The surface covered by the binder was a largely hydrophobic stretch of β-strands and adjoining loops on a serine/threonine-protein phosphatase from flowering plants (Mesangiospermae). The 74-residue minibinder paired its own strands with those of the target and laid a helix against the nearby side chains. All structures and outcomes described here were computed predictions, and none was measured.

Target sequence: MGANSIPTDATIDLDEQISQLMQCKPLSEQQVRALCEKAKEILMDESNVQPVKSPVTICGDIHGQFHDLAELFLLIFSFLQCPDTNYLFMGDYVDRGYYSVETVTLLVALKMRYPQRITILRGNHESRQITQVYGFYDECLRKYGNANVWKIFTDLFDYFPLTALFFVLCWQYYLEPK

Starting binder: GMYEVNAEDLEEYVKAFKRLLDLMLEEGIKEAIVIAEDEDGNPVILNAKVRVSPSGNPYLVLIDEEGNYVTIVV

A model of the two together, with the target as the first chain:
């Protein structure tokens, strides 16, 4: 049954979902399905090479480096404290850690909430084959009791852009403290 | 300038600036003028600023003479 009443107020629903994820509580399978279907629509309309406008915050390796969701929350808190910056996430959001579901769900929710400000690149771990070996598949089974969420996310990964047009300030530097 | 980059390119880029951040932290430097080079070898003058997240994790802000900036969270 289509329990979906009216998605026209997605901003309020997304803020609640983001708040829930920041409290280390995964979304339901139905919520993940709805989120990823909408995210796929956005990604399908975007170019294969996304221009990332300045100012930009490049978020380093999230993959396995978060010991718990609190570190991801504090990263996002820094995001909210920086004035109107754009964000470039460099891939490898899943596997190895214990919070891949919450991490990738939060990033996708943030992409939907701020589609013009957030770019999520596909890394090598955003694949069906690697996620079956390095943890994400097993995490989805453990947290949801079946593989549906894993299938939903791995289908979505096919729509993540592989590259971005990025404003590079420089390629090499020399530190001259004065 | 605008460049097309993939995940691996960004990893190398972030690693280079992590080295700068580590050096600034080791020397106790919170702000510095950094002389850098673009891909053609032309000098680029950057203001490098160290900031600290609420969790205590330092990160780097690089600002050019035109006010363009990049924040790198490692």
């Amino acid at each position: 049954m289509g329990a979906n009443s009216i998605p026209t107020d997605a901003t309020i629903d997304l803020d609640e979902q983001i708040s829930q994820l920041m409290q280390c509580k995964p979304l339901s399978e139905q919520q993940v399905r709805a989120l990823c279907e909408k995210a796929k629509e956005i990604l399908m309309d975007e170019s294969n090479v996304q221009p990332v406008k300045s100012p930009v915050t490049i978020c380093g390796d999230i993959h396995g480096q978060f010991h718990d969701l609190a570190e991801l929350f504090l990263l996002i808190f820094s995001f909210l404290q920086c004035p109107d910056t754009n964000y470039l996430f460099m891939g490898d959001y899943v596997d190895r850690g214990y919070y891949s579901v919450e991490t990738v769900t939060l990033l996708v929710a943030l992409k939907m909430r701020y589609p013009q400000r957030i770019t999520i690149l596909r890394g090598n771990h955003e694949s069906r084959q690697i996620t079956q070996v390095y943890g994400f598949y097993d995490e989805c089974l453990r947290k949801y009791g079946n593989a549906n969420v894993w299938k939903i996310f791995t289908d979505l990964f096919d729509y993540f852009p592989l590259t971005a047009l990025f404003f590079v300030l420089c390629w090499q530097y020399y530190l001259e403290p004065k | 300038g605008m460049y097309e980059v993939n995940a691996e390119d960004l990893e190398e880029y972030v690693k280079a600036f992590k080295r700068l951040l580590d050096l600034m932290l080791e020397e106790g430097i919170k702000e510095a003028i950094v002389i850098a080079e673009d891909e053609d070898g032309n000098p680029v003058i950057l203001n490098a600023k160290v900031r600290v997240s609420p969790s205590g994790n330092p990160y780097l802000v690089l600002i050019d003479e035109e006010g363009n900036y990049v924040t790198i969270v490692v």

Each mutant was made from the best design so far, called the incumbent, and compared with it.

The first mutant, V74E, changed the binder's terminal Val74, which only grazed target Gln65. The mutation was expected to hurt, and the starting design stayed. The mutant could not be placed reliably on the target, so no contacts were available to explain the loss.

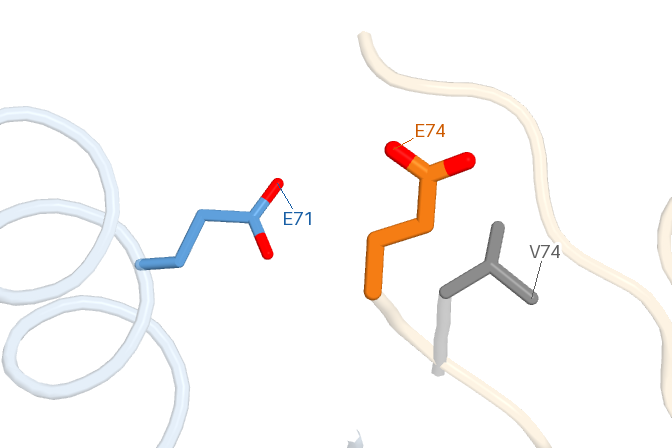
V74E is shown near target Glu71, with the old side chain in gray, the new one in orange and the target in blue. These views use one predicted model apiece and draw its polar contacts as dashes; the text follows the consensus of the predictions, so the two can differ.

Y3F+Y13N altered two binder tyrosines. Tyr3, in the first strand, made a backbone hydrogen bond with target Phe166 and lay against Val168 and Trp171, while the helical Tyr13 touched target Ile58, Phe166 and Val168. The pair was expected to reduce affinity sharply and was dropped. No dependable complex emerged. Putting a small, polar asparagine on a hydrophobic patch seemed more disruptive than removing a hydroxyl, but neither mutation was tested alone.

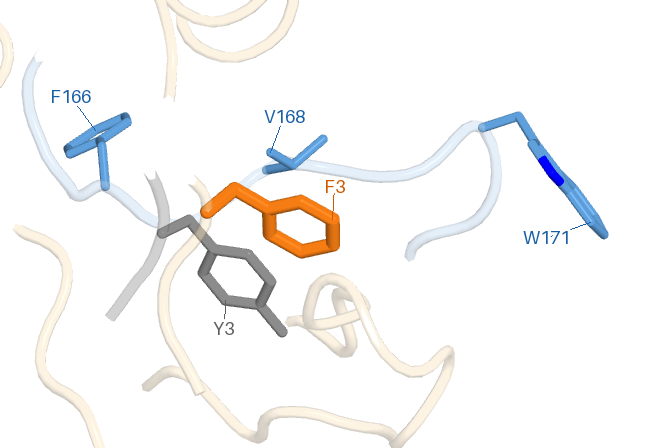
Y3F is shown with target Phe166, Val168 and Trp171.

In A32V+I72Y, two binder strand residues grew larger: Ala32, which brushed target Leu175, and Ile72, which brushed target Ile58. This mutant was expected to hurt and was set aside. Its position on the target was uncertain, leaving crowding by the larger side chains as only a guess.

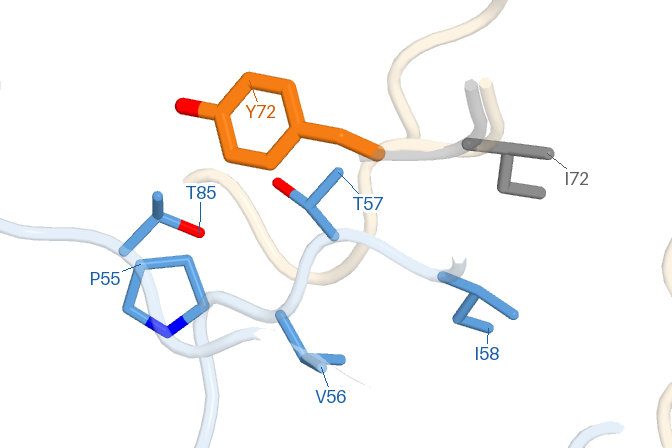
I72Y appears beside target Pro55, Val56, Thr57, Ile58 and Thr85.

V70S replaced a valine in the binder's fifth strand that nestled among target Val56, Ile58, Phe166 and Leu169. Predicted affinity was about unchanged, and the incumbent stayed. Ser70 touched target Phe167 instead, while binder Tyr3 and Val5 picked up target Leu169. That repacking may have offset the lost contacts, which included the backbone bond from binder Gly1 to target Val168.

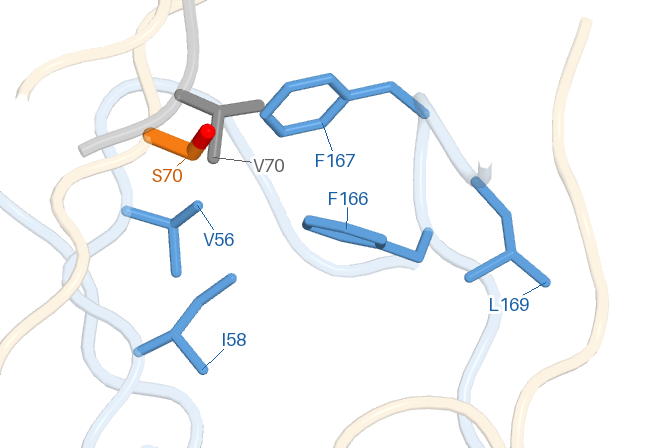
V70S is drawn among target Val56, Ile58, Phe166, Phe167 and Leu169.

M2I+E37I changed binder Met2, which rested on target Leu165, Phe166 and Phe167, and second-strand Glu37, which paired with the backbone of target Trp171 and Gln172 and touched Tyr174. The mutations were expected to make little difference and were not kept. Ile2 lost target Phe166 and Ile37 lost target Tyr174, but the backbone bonds survived. Isoleucine suits a strand, which may explain why the pairing held.

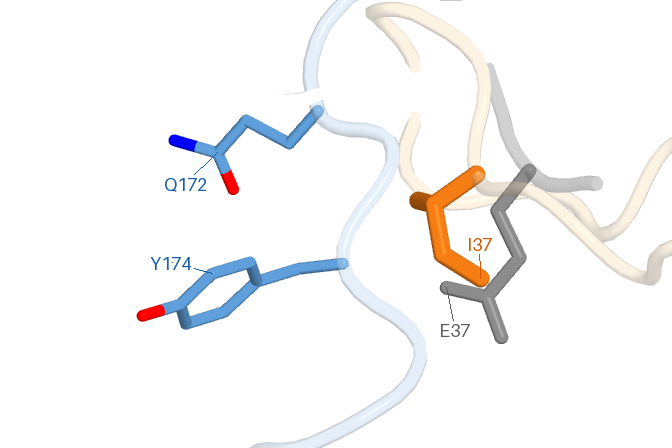
E37I is shown next to target Gln172 and Tyr174.

Y69Q replaced a fifth-strand tyrosine that leaned on target Pro55. It was expected to enhance affinity greatly, and this mutant became the incumbent. Gln69 retained the proline contact and added hydrogen bonds involving the backbone, to target Ser54 and Val56. Elsewhere, binder Tyr13 bonded to the backbone of target Leu169, while binder Leu20 let go of target Tyr173. The slimmer side chain probably allowed the strand to settle closer and extend its pairing with the target.

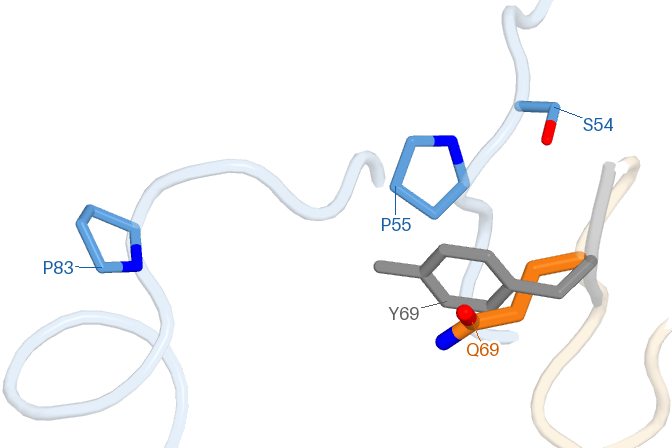
Y69Q is shown with target Ser54, Pro55 and Pro83.

On that background came A7D+V44L. Ala7, in the binder's helix, lightly touched target Met90, Leu121, Arg122, Gly123 and Leu162, and third-strand Val44 skimmed target Leu169. The pair was expected to hurt badly and was discarded. No trustworthy binding arrangement was found. Aspartate may have been costly to bury in a close, partly hydrophobic space, although Leu44 could also have contributed.

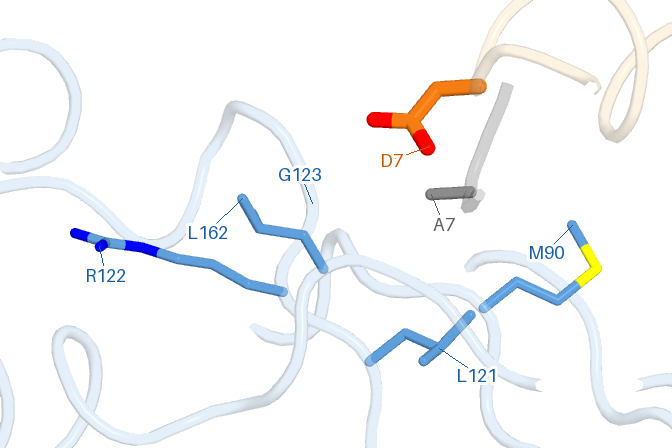
A7D, with the mutant laid onto the earlier design's pose, is shown near target Met90, Leu121, Arg122, Gly123 and Leu162.

V5N+I33E made two binder strand residues polar. Val5 paired with the backbone of target Ala164 and touched Phe166, while Ile33 just reached target Pro177 and Lys178. Together the mutations were expected to reduce affinity, so the incumbent stood. Asn5 preserved the valine's contacts and Glu33 grazed target Glu176, but binder Tyr13 and Val70 both lost target Phe166. This suggested a loosened hydrophobic cluster, without showing which mutation caused it.

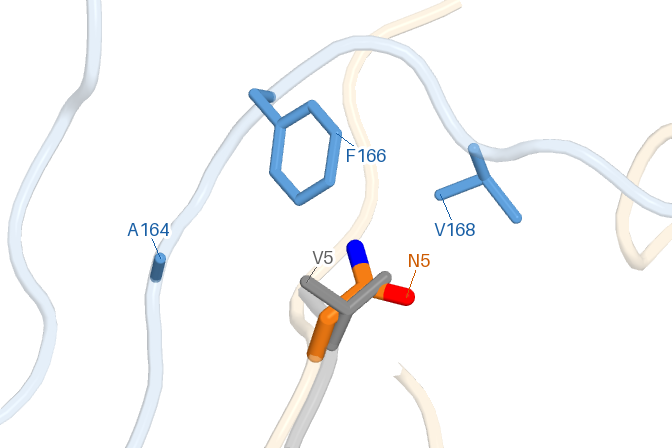
V5N appears with target Ala164, Phe166 and Val168.

G1F+V5A changed the same valine along with binder Gly1, whose backbone bonded to target Val168. The expected effect was roughly neutral, and neither mutation was carried forward. Phe1 lost that bond and made only glancing contacts. Ala5 stayed paired with target Ala164 and, together with binder Tyr3 and Tyr13, met target Leu169. The neighbors apparently could repack around a smaller nonpolar residue.

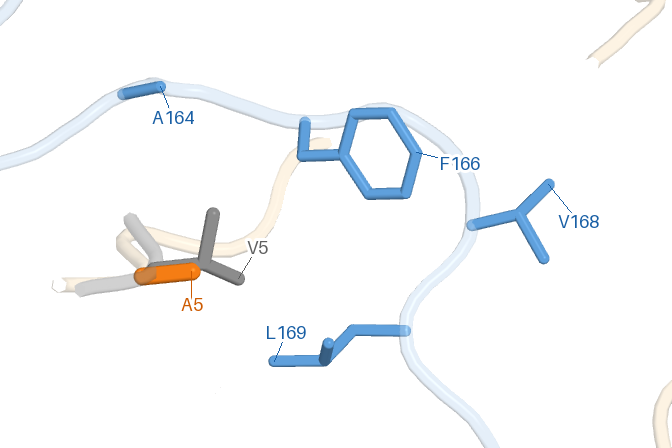
V5A is drawn beside target Ala164, Phe166, Val168 and Leu169.

G1Y+T71F put aromatic rings at binder Gly1 and at Thr71, a fifth-strand residue that bonded to the backbone of target Val56 and Ile58 and lay against Thr57. A large drop in affinity was expected, and the mutant was rejected. It had no reliable placement. Since a ring at position 1 had been tolerated in the previous mutant, disruption of the strand pairing by Phe71 was the likelier cause, though unproven.

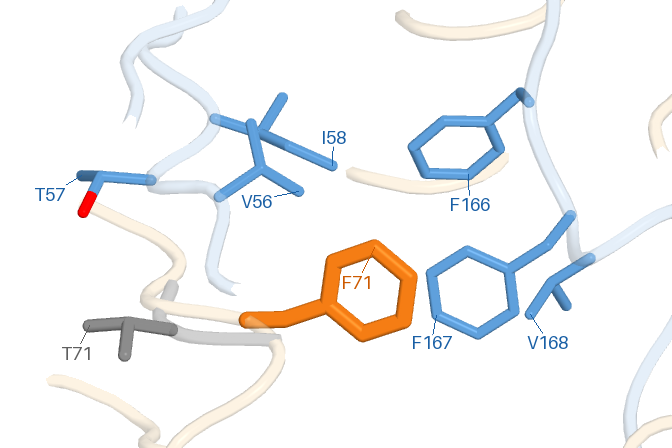
T71F is shown with target Val56 to Ile58 and Phe166 to Val168.

V5L+V14E combined another change to binder Val5, at target Ala164 and Phe166, with one to the helical Val14, which now touched target Ile58. This combination was expected to hurt severely and was not kept. Leu5 held the valine's contacts, Glu14 lay against target Met90, and binder Val73 lost its backbone bond to target Gly60. A carboxylate in hydrophobic surroundings was a plausible cause, though the bulkier leucine could not be excluded.

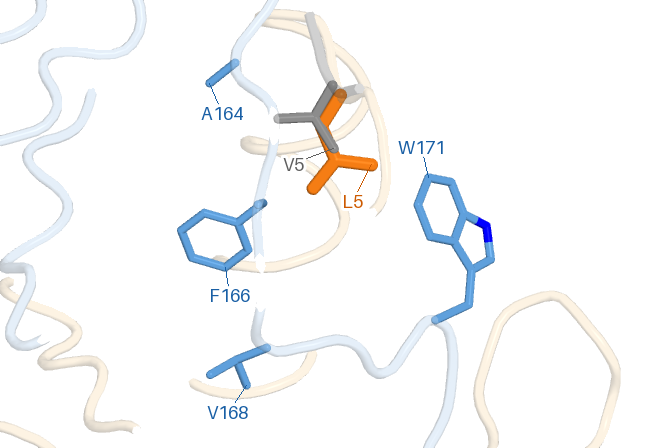
V5L appears among target Ala164, Phe166, Val168 and Trp171.

In A36V+E39K, the binder's second-strand Ala36 had rested on target Cys170, and its loop residue Glu39 on target Trp171. The mutant was expected to reduce affinity, leaving the incumbent in place. Val36 met target Tyr173 instead, Lys39 scarcely reached the tryptophan, and binder Tyr3 lost it altogether. Added bulk or reversed charge may have disturbed the fit along this target strand.

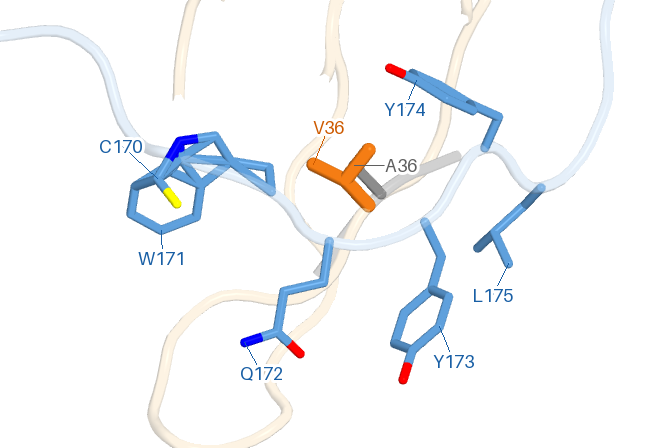
A36V is shown along the target segment from Cys170 to Leu175.

E11R+E37L replaced two binder glutamates. The helical Glu11 touched target Met90 and sat near the like-charged Asp61, while Glu37 paired with the backbone of target Trp171 and touched Gln172. The pair was expected to help and gave the new incumbent. Arg11 kept the methionine contact and formed salt bridges with target Asp61 and Asp92, whereas Leu37 simply retained the backbone bond. Turning repulsion into attraction was the probable benefit, although E11R was never tested alone.

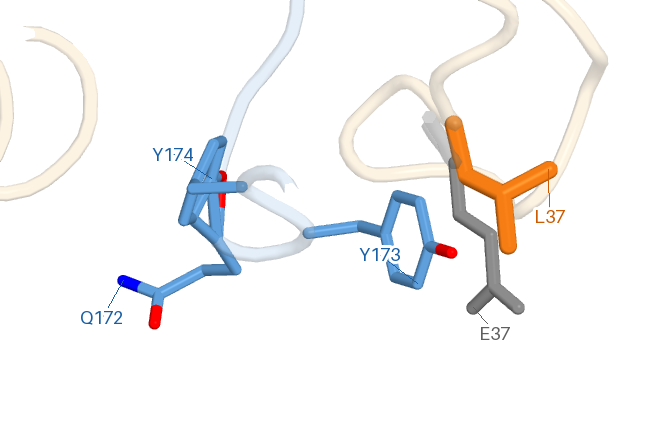
E37L is drawn with target Gln172, Tyr173 and Tyr174.

D38F changed a second-strand aspartate in faint contact with target Cys170 and Trp171. It was expected to reduce affinity greatly and was dropped. Phe38 settled against target Leu169 and Cys170, but binder Leu37 lost its backbone bond to target Trp171, and binder Met2 lost target Pro51. The ring seemed to have gained its packing at the expense of the adjacent strand pairing.

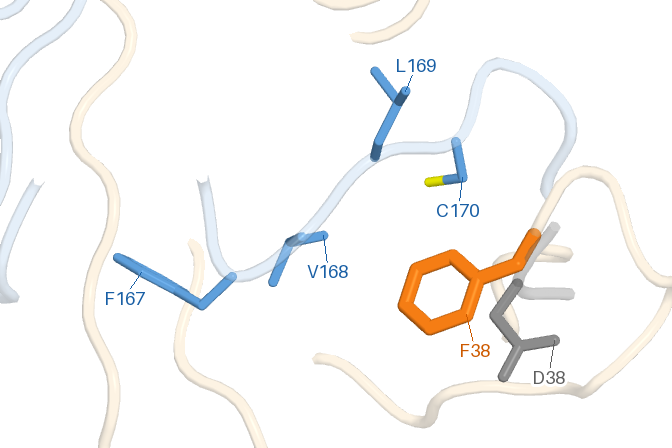
D38F, with the old binder laid onto the new pose, is shown beside target Phe167, Val168, Leu169 and Cys170.

F17A+L37E trimmed the binder's helical Phe17, which touched target Cys170, and restored glutamate in place of Leu37, which paired with target Trp171. These mutations were expected to enhance affinity, and both were kept. Ala17 only grazed target Tyr173, while Glu37 bonded to the backbone of target Trp171 and Gln172 and touched Tyr174. Binder Glu12, Tyr13 and Ala16 gained contacts with target Trp171, Cys170 and Tyr173, respectively. Removing the ring may have let the helix fit this segment more closely, but its share could not be separated from the glutamate's.

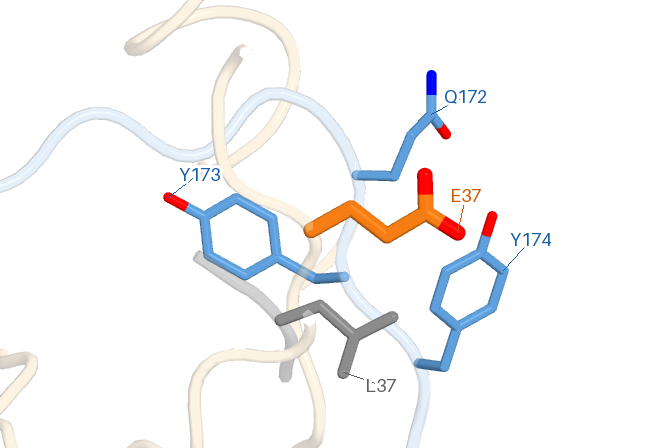
L37E is shown alongside target Gln172, Tyr173 and Tyr174.

This last incumbent was the best design overall. It differed from the start by E11R+F17A+Y69Q, and it had a confidently modelled interface and far better predicted binding.

Final binder: GMYEVNAEDLREYVKAAKRLLDLMLEEGIKEAIVIAEDEDGNPVILNAKVRVSPSGNPYLVLIDEEGNQVTIVV

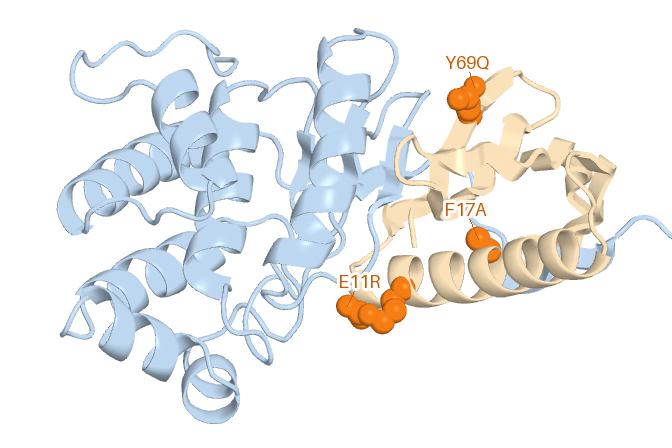
The whole final complex is shown with the target in pale blue, the binder in pale orange and the side chains that differ from the start as orange spheres.

The predictions favored a binder that maintained backbone pairing along three stretches of the target. Binder Tyr3 and Val5 paired with target Phe166 and Ala164; binder Ile35 and Glu37 with target Tyr174, Trp171 and Gln172; and binder Gln69, Thr71 and Val73 with target Val56, Ile58 and Gly60. Glutamine in place of tyrosine at position 69 was the only gain traced to a single mutation. Position 37 kept a backbone bond as glutamate, isoleucine or leucine, and position 70 tolerated serine.

Between those strands, the favored designs covered the target's hydrophobic Ile58, Leu88, Met90 and Phe166 with binder Leu10, Tyr13 and Val14, alongside a small nonpolar residue at position 5. The best design also had a positive side chain at position 11 facing target Asp61 and Asp92, and alanines at positions 7, 17 and 36.

The predictions disfavored phenylalanine at binder position 38 and glutamate at 74. Less certainly, because these mutations came in pairs, they argued against acidic residues at 7 and 14, asparagine at 5 and 13, and extra bulk at 36, 71 and 72. Overall, they favored side chains that matched the target's local charge and hydrophobicity while leaving its strands room to pair.